# Antibody variants against a Rokubacteria copper-binding protein

The target is a copper-binding protein from unclassified Candidatus Rokubacteria.

Target sequence: MVRPAAYEVRGEVVARAAPDLLLIRHQAVTALGMGAMEMMAVRGAPATLDAAHVSPGDRVRLAVRATGDEISLVWIERER

Starting antibody Fv, numbered sequentially along each chain: VH: EVTLKESGPALVKPTQTLTLTCTFSGFSLDDTLVGVGWIRQPPGKALEWLANIYVADIKKYNPSLKNRLTISKDTSKNQVVLTMTNMDPVDTATYYCARQLGYYFRVWGQGTMVTVSS VL: DIQMTQSPSSLSASVGDRVTITCLASEDIDNSLAWYQQKPGKAPKLLIYAADKLQSGVPSRFSGSGSGTDYTLTISSLQPEDFATYYCQQLVKSPYTFGGGTKVEIK

The two are predicted to dock like this:
């Protein structure tokens, strides 16, 4: 079984739009065919997002996977 | 397999509100990489981005037109609706809806021409 | 707003010519750039995304390059079906502005 690769993204939290949805302003992720964007929506488990304790304006480093038309969170951590 | 089609009036009088509907198939607006946007093109002129809508009813508007534009979606009908208030002859253009995937406009509708004239 | 300045506004070329079109952004757009082709009476068609990635189904004679503020679309050997207007668009931040277009005509 081939799993989609995880890609590391650095960005700034814009908002938590839903319990399972985080909005990030990010630099380009060329491997995903994504340029830099003022907003990227990432789907994540509510418990994982709760544990990250992120707020709008926080700088973060995260890993994501793209599967079909969805981008989902593997891990996230707040940068200083 | 992905299709979009614009529908709405071909002629609108100045000051009236324009309502355009984008009916789509082959994708879902619940997916985080997917968006639908509206772009217009006056005859013989360049393209102008108007608005986007994404998952969780997230919306972006061209700030030069923000007070005149409303974008919404009806996921049960696979439709996106754009309204634009206080139409003026300078708003005469072909209006396109297009599907974003990974934030690039990869599939476009054929467009609908809207003329604003008394 | 990020201004996109596209040049030339028009050009004349012969079948087989190498054509280059440039797009200059007023600030760094970090490769968040698309190129489109549009024929009269038709919707735009995406050619290049993320500055240098070829959209599925687009012939390999089309290529994109550049970084920062300076980007280029190249057609390595112009074909009869390539006579059209070309637009760039930045997608880094709203409003997602387009260049003014480059019309490629038969010489």
């Amino acid at each position: 079984m081939v799993r989609p690769a995880a890609y590391e993204v650095r960005g700034e939290v814009v908002a938590r739009a839903a319990p399972d949805l985080l909005l990030i302003r990010h630099q380009a992720v060329t491997a995903l065919g994504m340029g830099a964007m003022e907003m990227m929506a990432v789907r994540g488990a509510p418990a994982t997002l709760d544990a990250a304790h992120v707020s709008p304006g926080d700088r973060v480093r995260l890993a994501v996977r793209a599967t079909g038309d969805e981008i989902s969170l593997v891990w996230i951590e707040r940068e200083r | 397999e992905v299709t979009l089609k614009e529908s709405g009036p071909a002629l609108v009088k100045p000051t009236q509100t324009l309502t355009l509907t984008c009916t789509f198939s082959g994708f879902s607006l619940d997916d985080t990489l997917v968006g639908v946007g509206w772009i217009r093109q006056p005859p013989g002129k360049a393209l102008e981005w108007l608005a986007n809508i994404y998952v969780a009813d997230i919306k972006k508007y061209n700030p030069s037109l923000k007070n005149r534009l409303t974008i919404s979606k009806d996921t049960s009908k696979n439709q996106v609706v754009l309204t634009m208030t206080n139409m003026d002859p300078v708003d005469t253009a072909t209006y396109y809806c297009a599907r974003q995937l990974g934030y690039y406009f990869r599939v476009w509708g054929q467009g609908t021409m809207v003329t604003v004239s008394s | 707003d990020i201004q996109m300045t596209q040049s030339p506004s028009s050009l004349s070329a012969s079948v087989g010519d190498r054509v280059t079109i440039t797009c200059l952004a007023s600030e760094d757009i970090d490769n968040s750039l698309a190129w489109y082709q549009q024929k009269p009476g038709k919707a735009p068609k995406l050619l290049i995304y993320a500055a240098d990635k070829l959209q599925s189904g687009v012939p390999s004679r089309f290529s994109g390059s550049g970084s920062g503020t300076d980007y280029t679309l190249t057609i390595s050997s112009l074909q009869p079906e390539d006579f059209a207007t070309y637009y760039c668009q930045q997608l880094v931040k709203s409003p997602y502005t387009f260049g003014g277009g480059t019309k490629v005509e038969i010489k």

All structures and binding outcomes here are predictions drawn from computer models, not measurements.

## Light V92E

Light V92, in CDR-L3, rests against target A36 and shares a backbone hydrogen bond with target E38. Replacing it with glutamate is predicted to impair binding severely, so the starting design remains the parent sequence. The mutant cannot be placed reliably on the target. Repulsion is a plausible cause, since the mutation puts a negative charge near target E38.

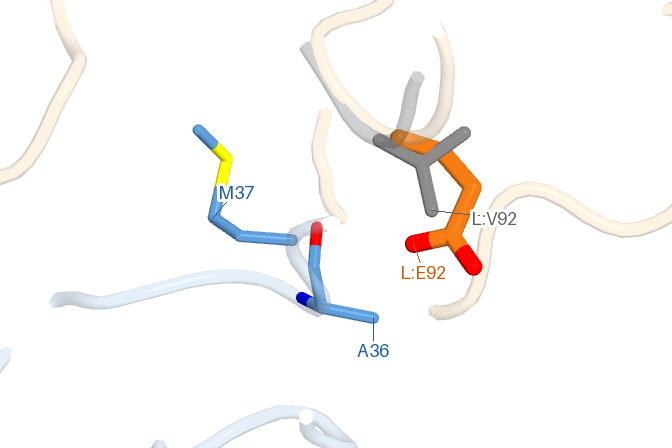
Light V92E overlaid on the parent pose near target A36 and M37, with the old side chain gray, the new one orange and target residues blue. Only one of the repeated predictions is pictured each time, with dashes for its possible hydrogen bonds; the description keeps to bonds found in a majority of the models.

## Heavy T32P

In CDR-H1, heavy T32 touches target A41, R43 and E70. It hydrogen-bonds to E70 through both backbone and side chain, and also to the backbone of target I71. With proline here, predicted affinity is far lower, and no dependable complex emerges. Proline has neither a hydroxyl nor a backbone NH, so it probably cannot sustain this network.

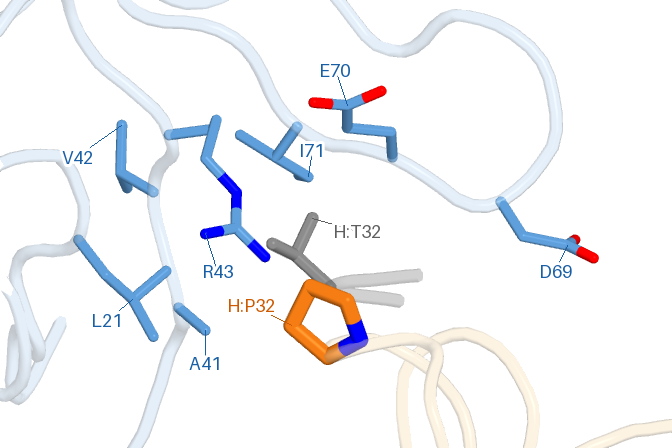
Heavy T32P among target A41, R43, E70 and I71.

## Heavy T32M and L101K

This mutant puts methionine at heavy T32, the hydrogen-bond partner of target E70 and I71, and lysine at heavy L101, a CDR-H3 residue lying against target D69. It ranks far worse, and its binding mode is uncertain. Losing the threonine hydroxyl may outweigh any attraction between lysine and D69, but this pair does not separate the two effects.

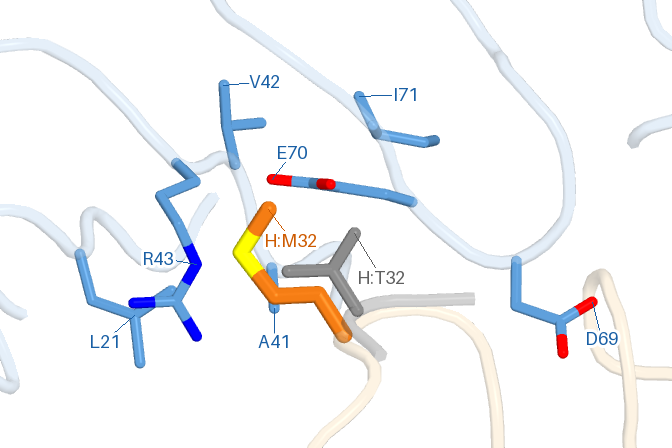
Heavy T32M beside target A41, R43, E70 and I71.

## Heavy Y104H

Heavy Y104, in CDR-H3, only grazes target G33 and G35. Histidine at this position is expected to reduce affinity sharply. The model gives no trustworthy arrangement for the mutant, and the tyrosine's slight contacts do not explain so large a loss.

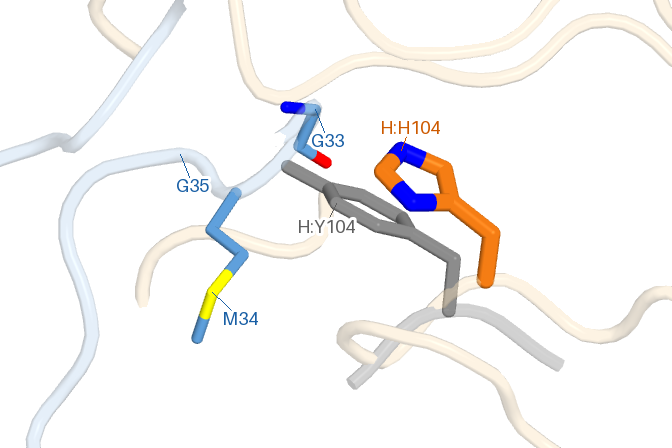
Heavy Y104H near target G33, M34 and G35.

## Heavy V34Y

Heavy V34 sits in CDR-H1 against target D69. The tyrosine mutant is predicted to bind much worse than the parent sequence. Its contacts cannot be assigned with confidence, but an aromatic ring may be too large for the space that valine fills beside this target loop.

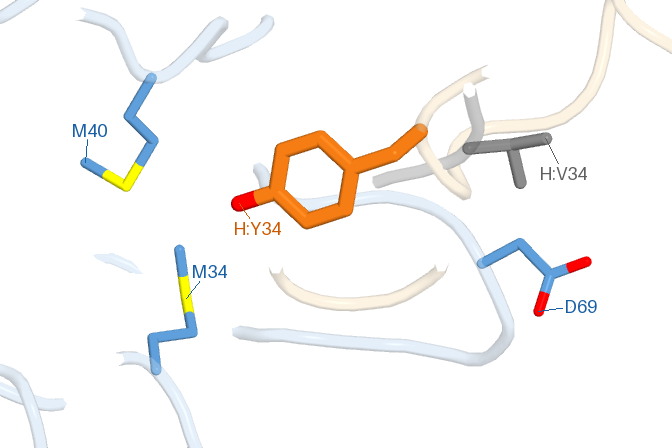
Heavy V34Y overlaid on the parent pose, with target M34, M40 and D69.

## Light A50Y

Light A50, in CDR-L2, touches target G33. Changing it to tyrosine leaves predicted affinity about the same, and the mutation is not kept.

The tyrosine hydrogen-bonds to target T30 and lies across T30, G33, M34 and G35. Meanwhile, target A36 loses its packing with light D30 and V92 and its hydrogen bond from light S32. The gains at one spot appear to be canceled by the losses nearby.

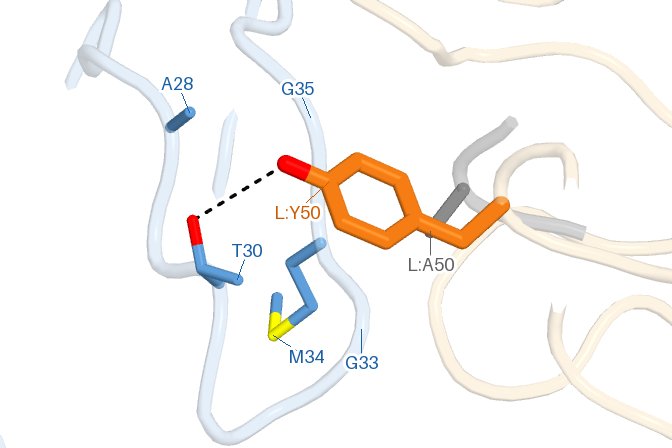
Light A50Y with target T30, G33, M34 and G35.

## Heavy Y103N

Heavy Y103, in CDR-H3, lies among target M34, M37 and M40 and hydrogen-bonds to the backbone of target A41. The asparagine mutant ranks better and becomes the parent sequence.

Asparagine keeps only the contact with M37. Elsewhere, heavy K60 now touches target M39, and light D30 gains a backbone hydrogen bond with target A36. A smaller residue may let the surrounding loops settle more closely onto this methionine-rich stretch.

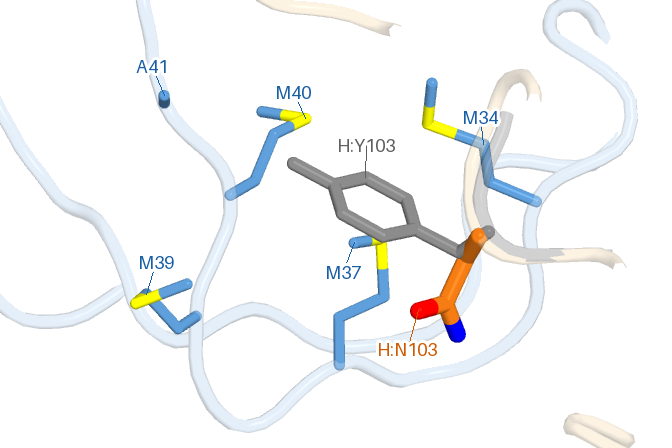
Heavy Y103N among target M34, M37, M40 and A41.

## Heavy T32P on the Y103N background

In the new parent sequence, heavy T32 still touches target A41 and R43 and hydrogen-bonds to target E70 and I71. Proline is again predicted to impair binding severely, with no reliable placement on the target. The change in CDR-H3 apparently does nothing to relax the demands on CDR-H1.

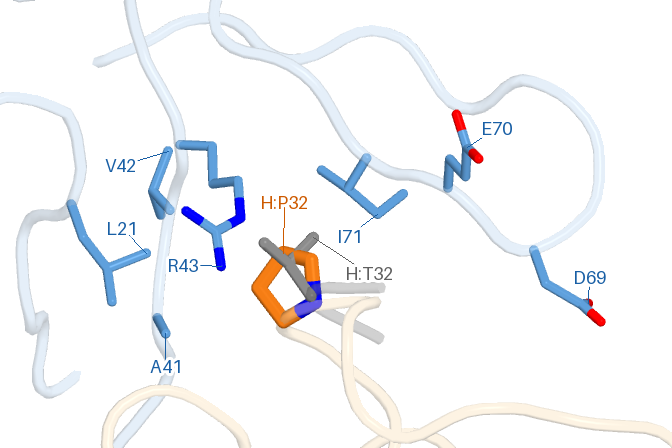
Heavy T32P with target A41, V42, R43, E70 and I71.

## Heavy L33F and N103Y

Heavy L33, in CDR-H1, contacts target D69, E70 and I71 and shares a backbone hydrogen bond with D69. It becomes phenylalanine, while heavy N103, which touches target M37, returns to tyrosine. Predicted affinity is far lower, and the geometry of the complex is unresolved. Undoing Y103N probably accounts for some of the loss. Phenylalanine may also crowd the backbone pairing, though it is not tested alone.

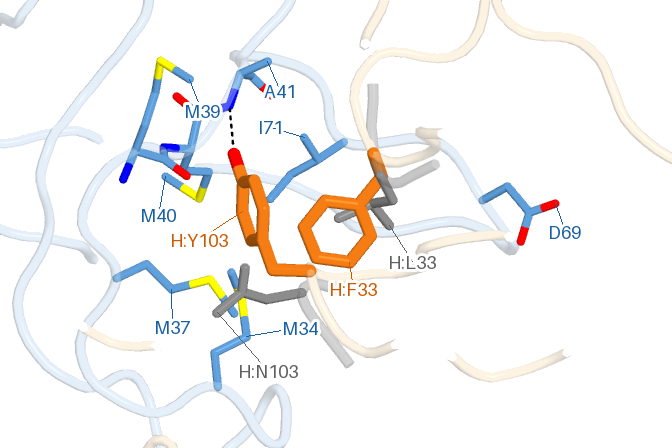
Heavy L33F and N103Y with target M34, M37, M40, D69 and I71.

## Heavy T32I and G102F

Isoleucine replaces heavy T32, which bonds to target E70 and I71, and phenylalanine replaces heavy G102, a CDR-H3 residue that just brushes target M34. The mutant ranks far worse and yields no convincing bound structure. Isoleucine keeps threonine's branching but lacks its hydroxyl, while phenylalanine adds bulk where there was no side chain. Either change, or both, could be responsible.

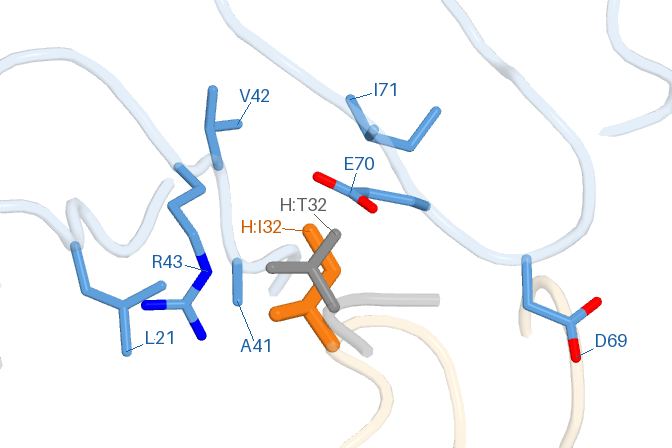
Heavy T32I near target L21, A41, R43, E70 and I71.

## Light Y96W

Light Y96, in CDR-L3, hydrogen-bonds to target E38. Tryptophan here is expected to reduce affinity greatly. The modeled complex is too uncertain to show new contacts, but the larger ring probably cannot put its NH where the tyrosine hydroxyl meets the carboxylate.

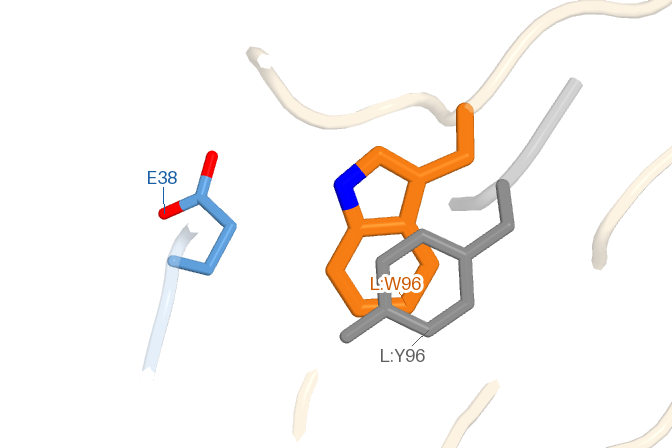
Light Y96W beside target E38.

## Heavy R99L

Heavy R99, in CDR-H3, makes only marginal contact with target D69. With leucine in its place, the antibody is predicted to bind much worse and has no well-defined position on the target. Charges attract even without close packing, so the arginine may help offset this acidic loop. It could also support the shape of CDR-H3.

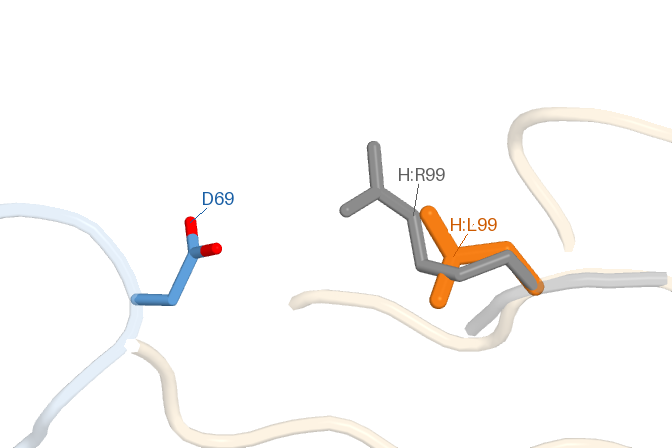
Heavy R99L overlaid on the parent pose near target D69.

## Heavy D31K

Heavy D31, in CDR-H1, touches target D69 and holds its negative charge close to both D69 and E70. Switching to lysine is predicted to improve binding, and the mutation joins Y103N in the parent sequence.

The lysine still touches D69 but forms no salt bridge, and heavy K60 loses its packing against target E38. The benefit most likely comes from relieving repulsion between acidic side chains.

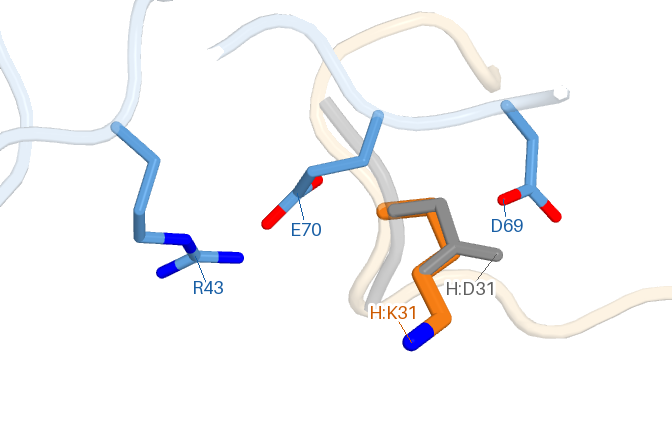
Heavy D31K with target R43, D69 and E70.

## Heavy L101Y and Y104N

Two CDR-H3 residues change together: heavy L101, which lies against target D69, becomes tyrosine, and heavy Y104, which skims target G33 and G35, becomes asparagine. Predicted affinity is higher, and both mutations are carried forward.

Y101 keeps the D69 contact and adds a hydrogen bond to the backbone of target G68, while N104 has no persistent contact with the target. Heavy R99 gains a salt bridge with D69, and heavy N103 gains a hydrogen bond to the backbone of G35. The loop as a whole seems to fit better, although neither mutation can take the credit alone.

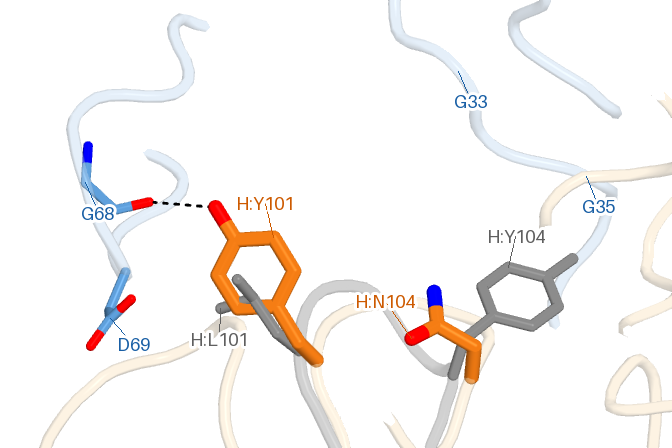
Heavy L101Y and Y104N with target G33, G35, G68 and D69.

## Light S32T

Light S32, in CDR-L1, touches target G35 and hydrogen-bonds to the backbone of target A36. The threonine mutant ranks worse, so serine stays. Threonine preserves both contacts, but light D30 loses its backbone hydrogen bond with A36. The extra methyl group may nudge these closely paired loops apart.

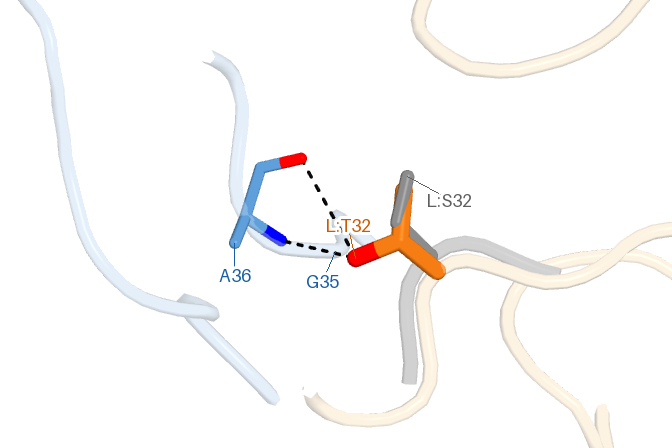
Light S32T beside target G35 and A36.

## Heavy N103W and light K93D

Heavy N103, which touches target M37 and bonds to the backbone of target G35, becomes tryptophan. Light K93, which rests against target E38 from CDR-L3, becomes aspartate. Together they are expected to reduce affinity greatly.

The tryptophan contacts target M34, M37, M39 and M40 but gives up the G35 bond. The aspartate forms a salt bridge with target R25, yet sits near the like charge of E38. Among other shifts, heavy R99 loses its salt bridge with target D69, and heavy K60 its contact with M39. Bulk, repulsion or both may outweigh the new contacts.

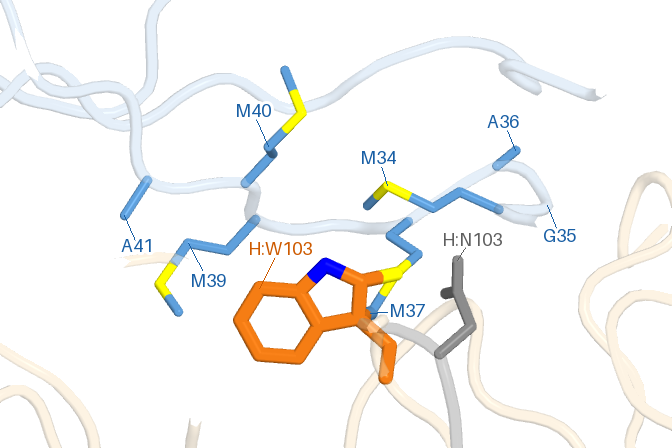
Heavy N103W among target M34, M37, M39 and M40.

## Heavy T32M

Heavy T32 now packs against target A41, V42, R43 and E70, with its hydrogen bonds to E70 and I71 intact. With methionine as the only change, the mutant is predicted to bind much worse.

Methionine extends the packing to target L21 and I71 and makes a backbone hydrogen bond with target D69, but the bonds to E70 and I71 disappear. Although a few contacts form elsewhere, heavy L33 loses its packing with E70, and heavy V55 with L21. Added nonpolar surface seems a poor substitute for threonine's compact polar fit.

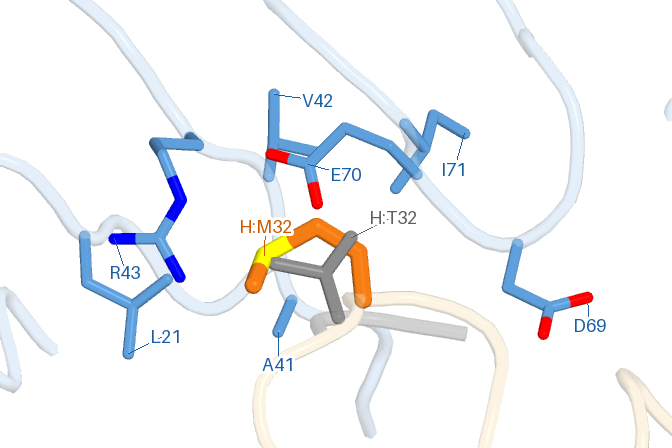
Heavy T32M with target L21, A41, V42, R43, D69, E70 and I71.

## The design with heavy D31K, L101Y, Y103N and Y104N

The best-ranked design carries these four heavy-chain mutations and an unchanged light chain. Its predicted affinity is far higher than that of the starting design, and its interface is modeled with confidence.

Final sequence: VH: EVTLKESGPALVKPTQTLTLTCTFSGFSLDKTLVGVGWIRQPPGKALEWLANIYVADIKKYNPSLKNRLTISKDTSKNQVVLTMTNMDPVDTATYYCARQYGNNFRVWGQGTMVTVSS VL: DIQMTQSPSSLSASVGDRVTITCLASEDIDNSLAWYQQKPGKAPKLLIYAADKLQSGVPSRFSGSGSGTDYTLTISSLQPEDFATYYCQQLVKSPYTFGGGTKVEIK

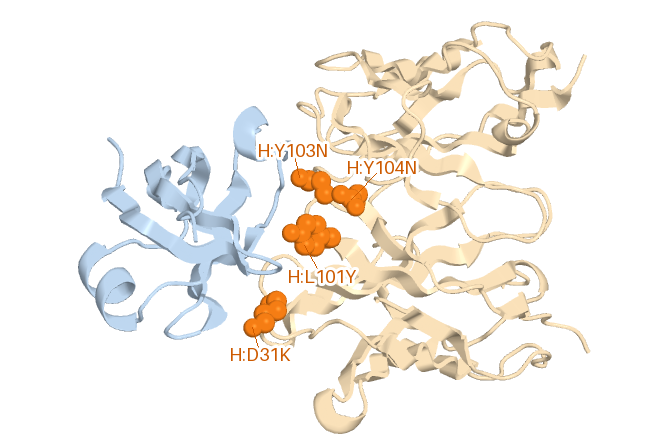
The whole complex, with the target pale blue, the antibody pale orange and the side chains that differ from the start as orange spheres.

## What the predictions favor against this target

Around target D69, E70 and I71, the predictions favor compact residues that preserve hydrogen bonds. Threonine suits heavy 32, where every mutant carrying proline, methionine or isoleucine ranks far worse, though isoleucine appears only in a pair. Leucine at heavy 33 and valine at heavy 34 supply packing without aromatic bulk. This acidic patch also favors positive neighbors, with lysine preferred to aspartate at heavy 31 and arginine to leucine at heavy 99. Tyrosine at heavy 101 reaches the backbone of target G68 and is favored together with asparagine at heavy 104, whereas histidine alone at 104 is strongly disfavored.

Along target G33 to M40, small polar side chains that bond to the backbone fare best, namely asparagine at heavy 103 and serine at light 32. Target E38 is held by heavy K60, light S94, light Y96 and the backbone of light V92. Heavy Y54, V55 and I58, which are never varied, cover the hydrophobic target residues L21, L23 and M39.

The predictions argue against placing negative charge near target E38, D69 or E70, and against enlarging a side chain simply to touch more of the target. Here, extra packing brings no predicted gain when it costs existing hydrogen bonds.